# Substitutions in a nanobody designed against ribosomal protein L7ae

The target was the 50S ribosomal protein L7ae from Bacillaceae.

Target sequence: MTQKQLNLLGLMQRAGRLTTGEELVVKSVQSGKAAAVVLAEDAGDAVKKKVTDKCRYYNVPVVQAGSREDLGAAVGKEMRVTLAILDEGFAKAFLKLSEGQESS

Starting nanobody, numbered sequentially along the chain: QVQLQESGGGSVQAGGSLRLSCVASGSNFENLDFDWYRQAPGKQRELVAGIIDEDITAYGDFVKGRFTISRDNAKNTVYLQMDSLKPEDTAVYYCAANDPSSPPDGPDYWGHGTQVTVSS

Computed backbone of the complex, before any changes:
């Protein structure tokens, strides 16, 4: 995960527009509150599949980015396996960074 | 230590434009990220826009392309260009700064706020 992506997640956290925790993220996807979901690249395969399948079913974009430590640090917490972005403007900005994150 | 001073607020008719400025004093301007927030009477403070570096911006849903955040590192200044203003944009607008090395549990520095009033 790039520093720009981490800083943008921090902005979302400051704005109160992130939720974290697998159960809460899935609920936000099911209720239509999630505009996008971020999965840690080192999350377990079962969690990745569960979250990805829910996002696919509800047509919510999902991006794998960063480690559990990266996502945790972005929200000022311990390790986090997934985050939900609760705002379409922020989601668009994050997805744009993820589409252009190839730096090499 | 960073101090933030907003300016450029005032009264304008609906459909008009205002440009807010936020001058940061202290060291390390280029390493900080900046936000604009607003708070209308009886409402919670809400994010209007954020800028990371010179090229990463994000906006609240209510902005709908009407506002543009920018920064000028040479002048230690952050701007909010507000176009197509509506009466519901009436609020006190706050500049805020964030140190990326600090926990992201809220902005690290706040300005005093500047009043924006949009008349119908």
């Amino acid at each position: 995960m790039t520093q720009k992506q981490l800083n943008l997640l921090g902005l979302m956290q400051r704005a109160g527009r992130l939720t974290t925790g697998e159960e809460l993220v899935v609920k936000s996807v099911q209720s239509g509150k999630a505009a996008a979901v971020v999965l840690a690249e080192d999350a377990g395969d079962a969690v990745k599949k569960k979250v990805t399948d829910k996002c696919r079913y509800y047509n919510v974009p999902v991006v794998q980015a960063g480690s559990r430590e990266d996502l945790g640090a972005a929200v000022g917490k311990e390790m986090r396996v997934t985050l939900a972005i609760l705002d379409e403007g922020f989601a668009k900005a994050f997805l744009k960074l993820s589409e252009g994150q190839e730096s090499s | 230590q960073v101090q933030l001073q907003e300016s450029g607020g005032g009264s304008v008719q609906a459909g008009g434009s205002l440009r807010l400025s936020c001058v940061a004093s202290g060291s390390n301007f280029e390493n900080l990220d900046f936000d604009w927030y607003r708070q209308a009477p009886g409402k919670q403070r809400e994010l209007v826009a954020g800028i990371i570096d010179e090229d990463i911006t994000a906006y609240g849903d209510f902005v709908k392309g009407r506002f543009t955040i920018s920064r000028d590192n040479a002048k230690n200044t952050v701007y909010l260009q507000m176009d197509s203003l509506k009466p519901e944009d009436t609020a006190v607008y706050y500049c805020a700064a964030n140190d990326p090395s600090s926990p992201p549990d809220g902005p690290d520095y706040w300005g005093h706020g500047t009043q924006v009033t949009v008349s119908s």

All structures and changes in binding were computed, and none was checked by measurement.

## CDR3 and the target's N-terminal helix

Carrying P100S/P103K/D105Q in CDR3, the binder was predicted to interact with the target more strongly than the starting design did. P100 had rested against target N7, whereas S100 formed backbone hydrogen bonds to target Q3 and N7. Replacing proline frees a backbone NH and relaxes the loop, which may have allowed this pairing. Position 103 had no stable contact before or after, and Q105 only grazed target G76. The three substitutions were not tested separately, and together they became the reference for the next trial.

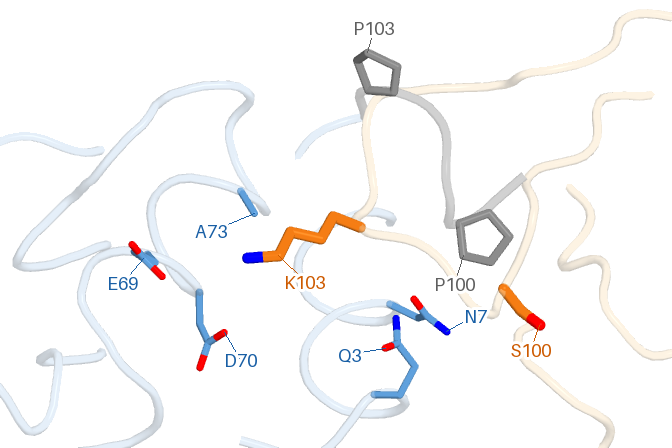
P100S and P103K near target Q3, N7, E69, D70 and A73, with old side chains in gray, new ones in orange and target residues in blue. Here and below, any dashes link polar atoms that lie close in one sampled model; the description keeps to bonds found in a majority of the models.

With S102T in the same loop, the binder was expected to bind about as before. S102 had brushed target Q3 and N7, while T102 made a backbone hydrogen bond to Q3, and binder Y37 gained a hydrogen bond to target R14. These additions brought no evident benefit, and the reference was unchanged.

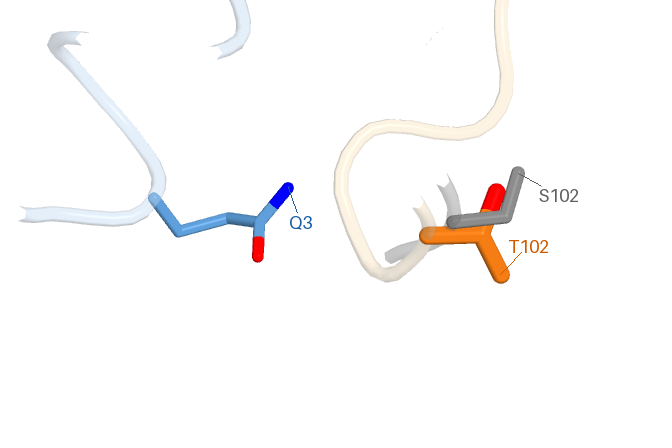
S102T beside target Q3.

## CDR1, CDR2 and the surface around target K4 and L11

The predicted effect of G50S/I56G/S100M was much weaker binding. No reliable pose was obtained, so only the earlier contacts could be examined. In CDR2, G50 had lain just within reach of target L11, and I56 had packed against target K4 and L97. In CDR3, S100 had hydrogen-bonded to target Q3 and N7. Lost packing at 56 or added bulk at 50 or 100 could each have contributed, and the variant was dropped.

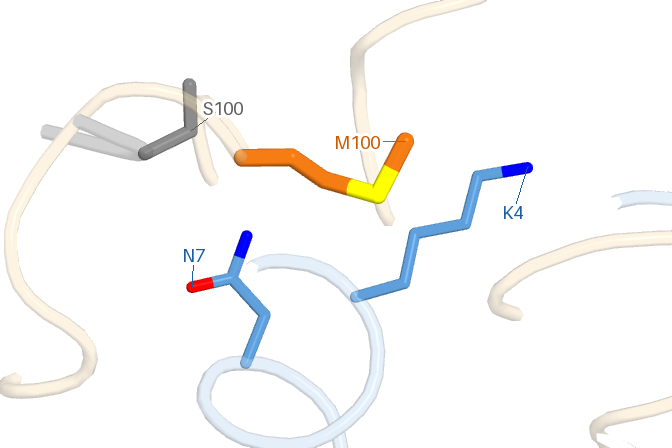
S100M with target K4 and N7.

When D33Y/D35R/D55S was introduced, the modelled complex was weaker. In CDR1, D35 had formed a salt bridge with target R14, whereas R35 packed on target L11 and brought a like charge close to R14. Y33 exchanged a hydrogen bond to target N7 for packing on K4 and N7. In CDR2, S55 gave up a salt bridge with target K4 and only skimmed K96. Contacts also shifted elsewhere, including loss of the bond from binder S100 to target N7. Removing acidic partners from a basic surface was a plausible cause, and the reference was retained.

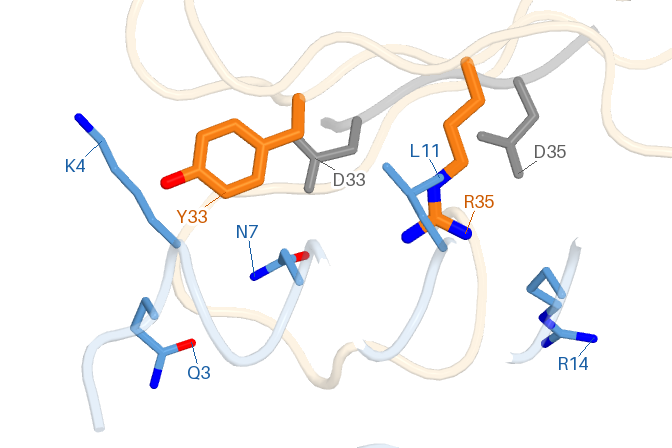
D35R and D33Y among target Q3, K4, N7, L11 and R14.

Carrying I56Y/G106T, the binder formed a stronger predicted interaction than the reference. Y56 in CDR2 kept the packing of I56 on target K4 and L97 and extended it to L8 and A93, as suits a broad ring on a largely nonpolar patch. T106 in CDR3 lost the glycine's marginal contact with target R14. Framework L47 shifted from target L11 to R14, binder P107 left R14, and binder D61 no longer lay close to the like-charged target D87. The tyrosine offered the most direct explanation, although it was not isolated. Both substitutions were carried forward.

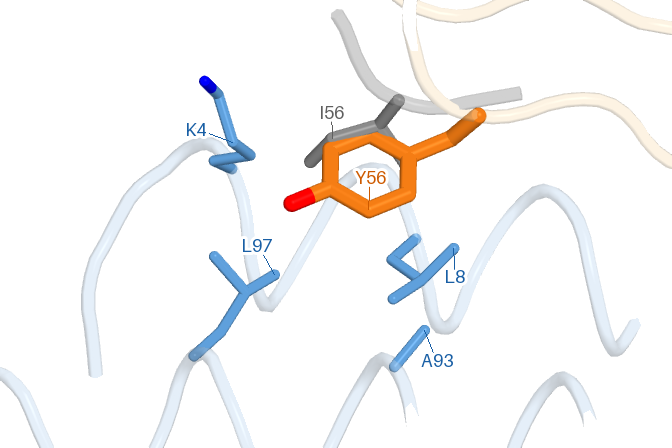
I56Y with target K4, L8, A93 and L97.

## Position 50 and the CDR3 loop

With G50P/P104G, the binder was predicted to bind far less readily. No dependable pose emerged. G50 had been at the edge of contact with target L11, and P104 had packed on target L6, G10 and A74. Proline could have distorted the strand at the base of CDR2, while glycine could have left CDR3 too flexible. The variant was not kept.

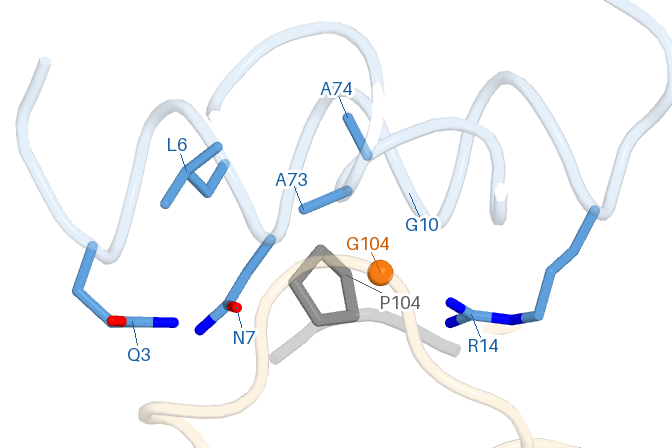
P104G, with the variant laid onto the earlier design's pose, near target L6, N7, G10, A73 and A74.

The expected effect of S102Y was weaker binding. In this reference, S102 made a backbone hydrogen bond to target Q3, whereas Y102 had only glancing contact with Q3 and N7. Threonine had been tolerated here, so the large ring may have displaced the loop without finding a surface to pack on. Serine was retained.

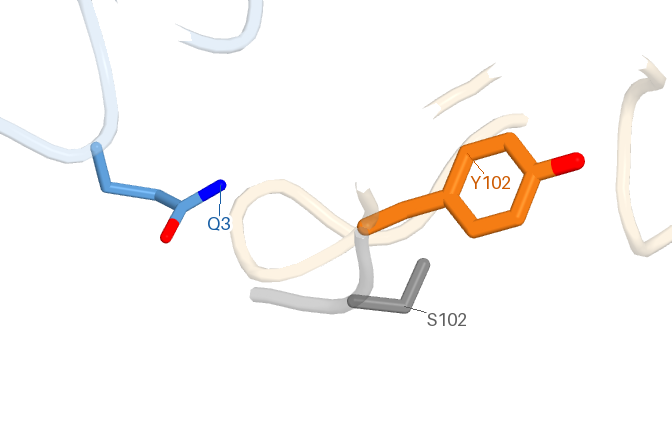
S102Y beside target Q3.

When G50D/S100G/S101W was introduced, the complex was predicted to be much weaker. It could not be modelled with confidence. Previously, S100 had hydrogen-bonded through the backbone to target Q3 and N7, S101 had brushed Q3, and G50 had brushed target L11. A carboxylate beside that leucine would probably be unfavorable, but the changes in loop flexibility and bulk could also have mattered. The reference stood.

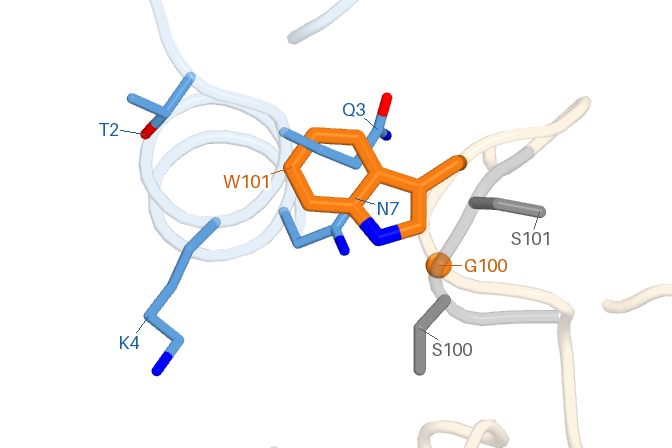
S101W and S100G, with the variant laid onto the earlier design's pose, near target T2, Q3, K4 and N7.

Carrying P104I, the binder formed a stronger computed interaction than the reference. P104 had packed on target L6, G10 and A74, yet I104 made no stable contact. Instead, binder K103 and Q105 came to pack on target L6, and Q105 gained a hydrogen bond to target N7. The benefit therefore seemed indirect, with the loop rearranging to bring neighboring side chains onto the helix. This variant became the reference.

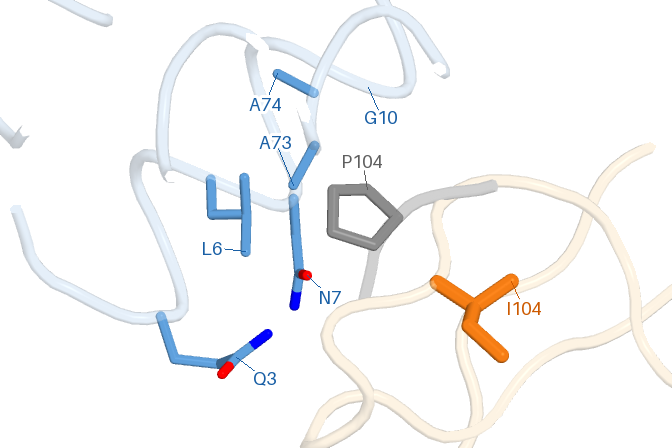
P104I near target Q3, L6, N7, G10, A73 and A74.

## The surface around target R14 and R17

With N98I in CDR3, the binder was predicted to bind more readily. N98 had hydrogen-bonded to target R14 in the starting design but had no stable contact by this stage. I98 touched R14 only lightly, and binder D33 lost its hydrogen bond to target N7. These contacts did not explain the gain, although isoleucine may suit the aliphatic stem of arginine better than an amide with no target partner. The substitution was carried forward.

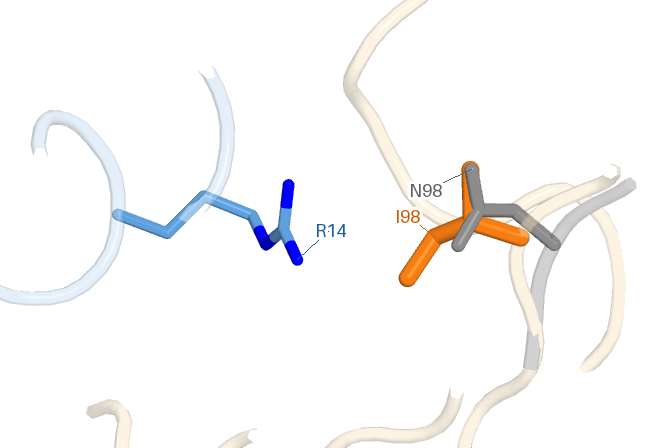
N98I beside target R14.

The computed effect of G50Y/Q105H was much weaker binding. The pose was too uncertain to interpret. Q105 had become central to CDR3, packing on target L6, G10 and A74, hydrogen-bonding to N7 and making a backbone hydrogen bond to R14. A shorter, more rigid histidine might not reproduce that fit, and tyrosine at 50 might crowd target L11. Neither substitution was kept.

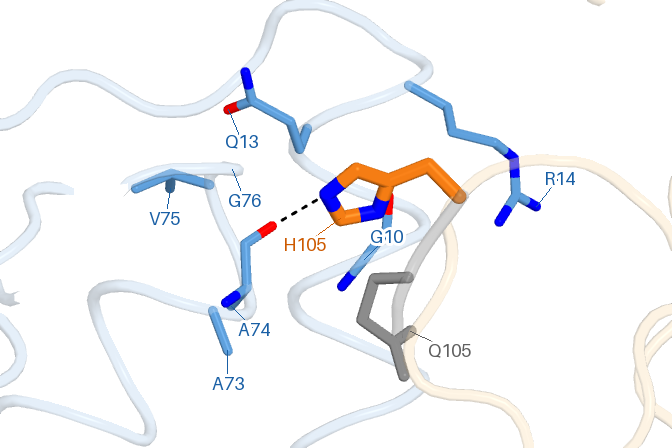
Q105H among target G10, Q13, R14, A73, A74, V75 and G76.

When Y59F was introduced in CDR2, the modelled complex was about as tight as before. Both residues made a backbone hydrogen bond to target R17, suggesting that the tyrosine hydroxyl contributed little. The reference kept Y59.

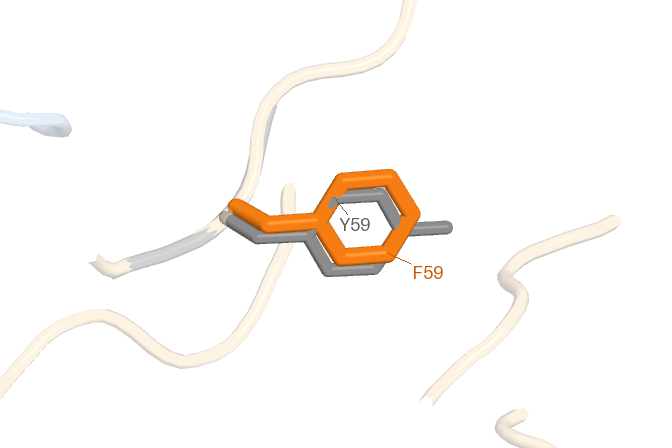
Y59F, with no target residue close enough to be drawn.

## The CDR3 tip and the target L11 contact

Carrying S101A/S102A/K103S, the binder formed a much weaker predicted interaction than the reference. S101 had grazed target Q3, S102 had made a backbone hydrogen bond to it, and K103 had packed on target L6 and formed a salt bridge with D70. None of the replacements held a stable contact. Binder I104 moved onto target L6 and R14, while Q105 left target L6, N7 and G10 and bonded to the backbone of A74. The loop appeared to have slipped after losing its anchors, and the variant was dropped.

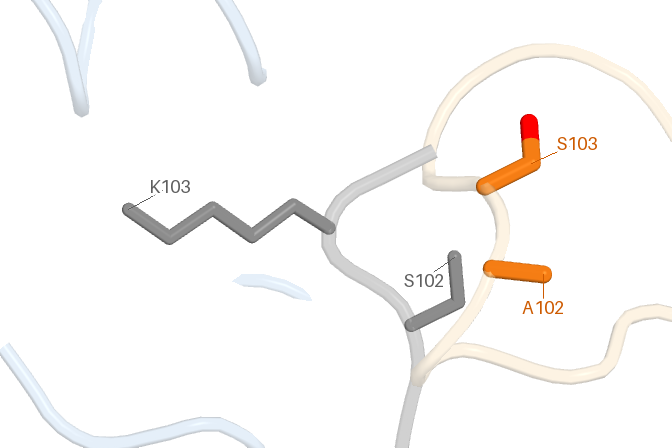
K103S and S102A, with the old binder laid onto the new pose and no target residue close enough to be drawn.

With D33N/S101R/S102L, the binder was expected to bind more readily. The substituted positions behaved much as before: N33 skimmed target N7, R101 skimmed target Q3, and L102 kept the backbone hydrogen bond to Q3. Elsewhere, binder D55 regained its salt bridge with target K4 and Q105 added packing on target N7, while K103 left target L6. A small adjustment of the pose may have been responsible, but no single substitution could be credited. All three entered the reference.

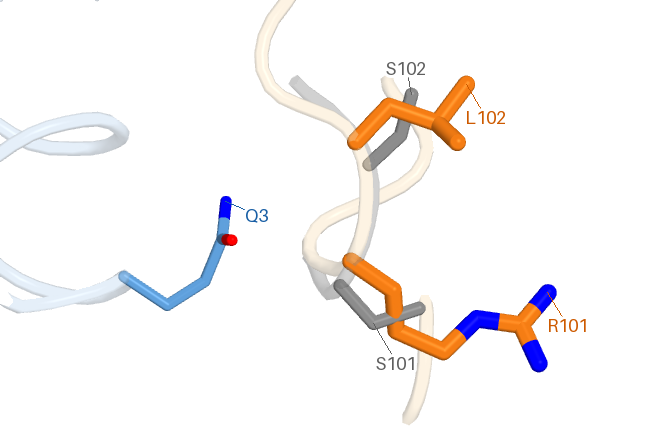
S102L and S101R beside target Q3.

The predicted effect of G50S/L102I/Q105R was much weaker binding. S50 packed on target L11, which glycine had only brushed, and I102 lost the backbone hydrogen bond to target Q3. R105 abandoned the glutamine's contacts with target L6, N7, G10 and R14 and lay against Q13, A74, V75 and G76, while binder I104 moved onto L6 and R14. Binder D53, Y59 and S100 lost their links to target K4, R17 and N7, respectively, and binder D61 again approached target D87. Such widespread changes suggested that the whole binder had shifted. The reference was retained.

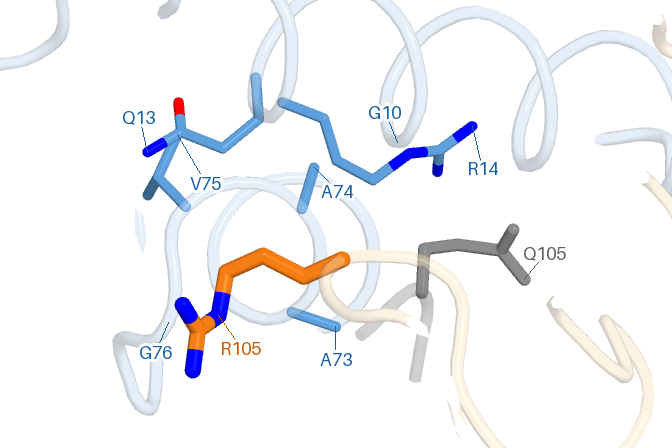
Q105R among target G10, Q13, R14, A73, A74, V75 and G76.

When G50L was introduced alone, the predicted complex was much weaker. No trustworthy pose was found. Although leucine is chemically suited to target L11, G50 was already almost against that residue, so there was probably no room for a side chain. This reading also fitted the large predicted losses in the variants containing serine, proline, aspartate or tyrosine here. Glycine was kept.

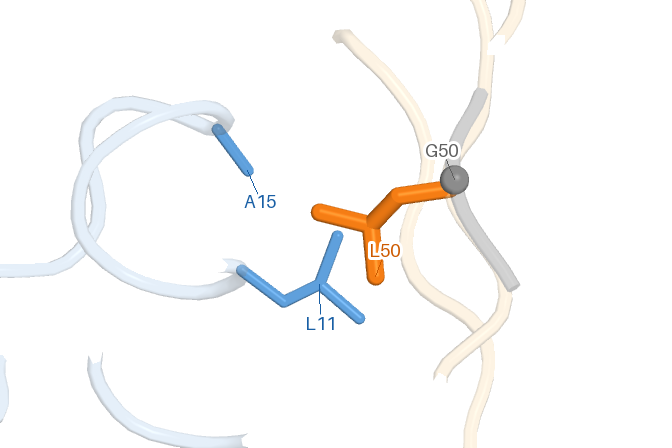
G50L, with the variant laid onto the earlier design's pose, near target L11 and A15.

Carrying R101T, the binder formed a predicted interaction that roughly matched that of the reference. Both side chains made only slight contact with target Q3, so the arginine's charge and length appeared dispensable. The reference was unchanged.

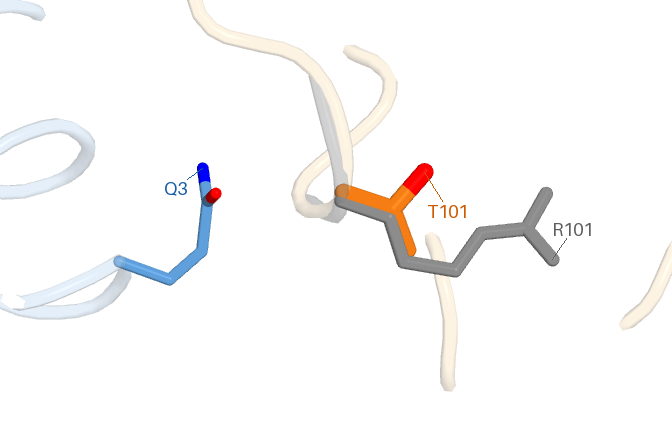
R101T beside target Q3.

## The resulting design and the target's preferences

The best design carried D33N/I56Y/N98I/P100S/S101R/S102L/P103K/P104I/D105Q/G106T. It was predicted to bind far more strongly than the starting nanobody, and its interface was modelled with confidence.

Final sequence: QVQLQESGGGSVQAGGSLRLSCVASGSNFENLNFDWYRQAPGKQRELVAGIIDEDYTAYGDFVKGRFTISRDNAKNTVYLQMDSLKPEDTAVYYCAAIDSRLKIQTPDYWGHGTQVTVSS

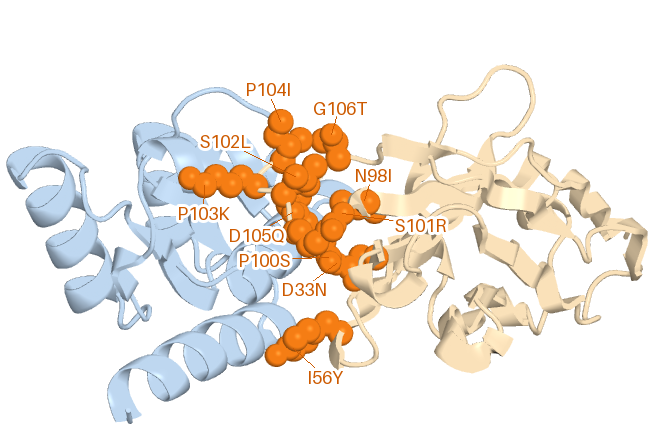
The whole final complex, with the target in pale blue, the binder in pale orange and side chains that differ from the start as orange spheres.

The predictions favored a binder that met the charges on and around the target's N-terminal helix with opposite ones. Binder D35 paired with target R14, D53 and D55 with K4, D61 with R17, and K103 with D70. Nonpolar side chains covered the adjoining surface, with binder L47 on target A15, I52 on N7, L8 and L11, and A58 on L11 and F90. The favored design also placed an aromatic ring at 56 against target K4, L8 and A93, and isoleucine at 98 beside target R14, along with P107.

In CDR3, the predictions favored a loop that offered backbone hydrogen bonds from position 100 to target Q3 and N7 and from 102 to Q3. Isoleucine was preferred to proline at 104, apparently because it let Q105 lie across target L6, N7, G10 and A74. Positions 59 and 101 tolerated the single substitutions tried there.

The clearest things to avoid were replacing glycine at 50 and placing tyrosine at 102. The predictions also argued against a positive charge facing target R14, replacement of Q105, and trimming the side chains at 101 to 103 together, although each of these rested on combined substitutions.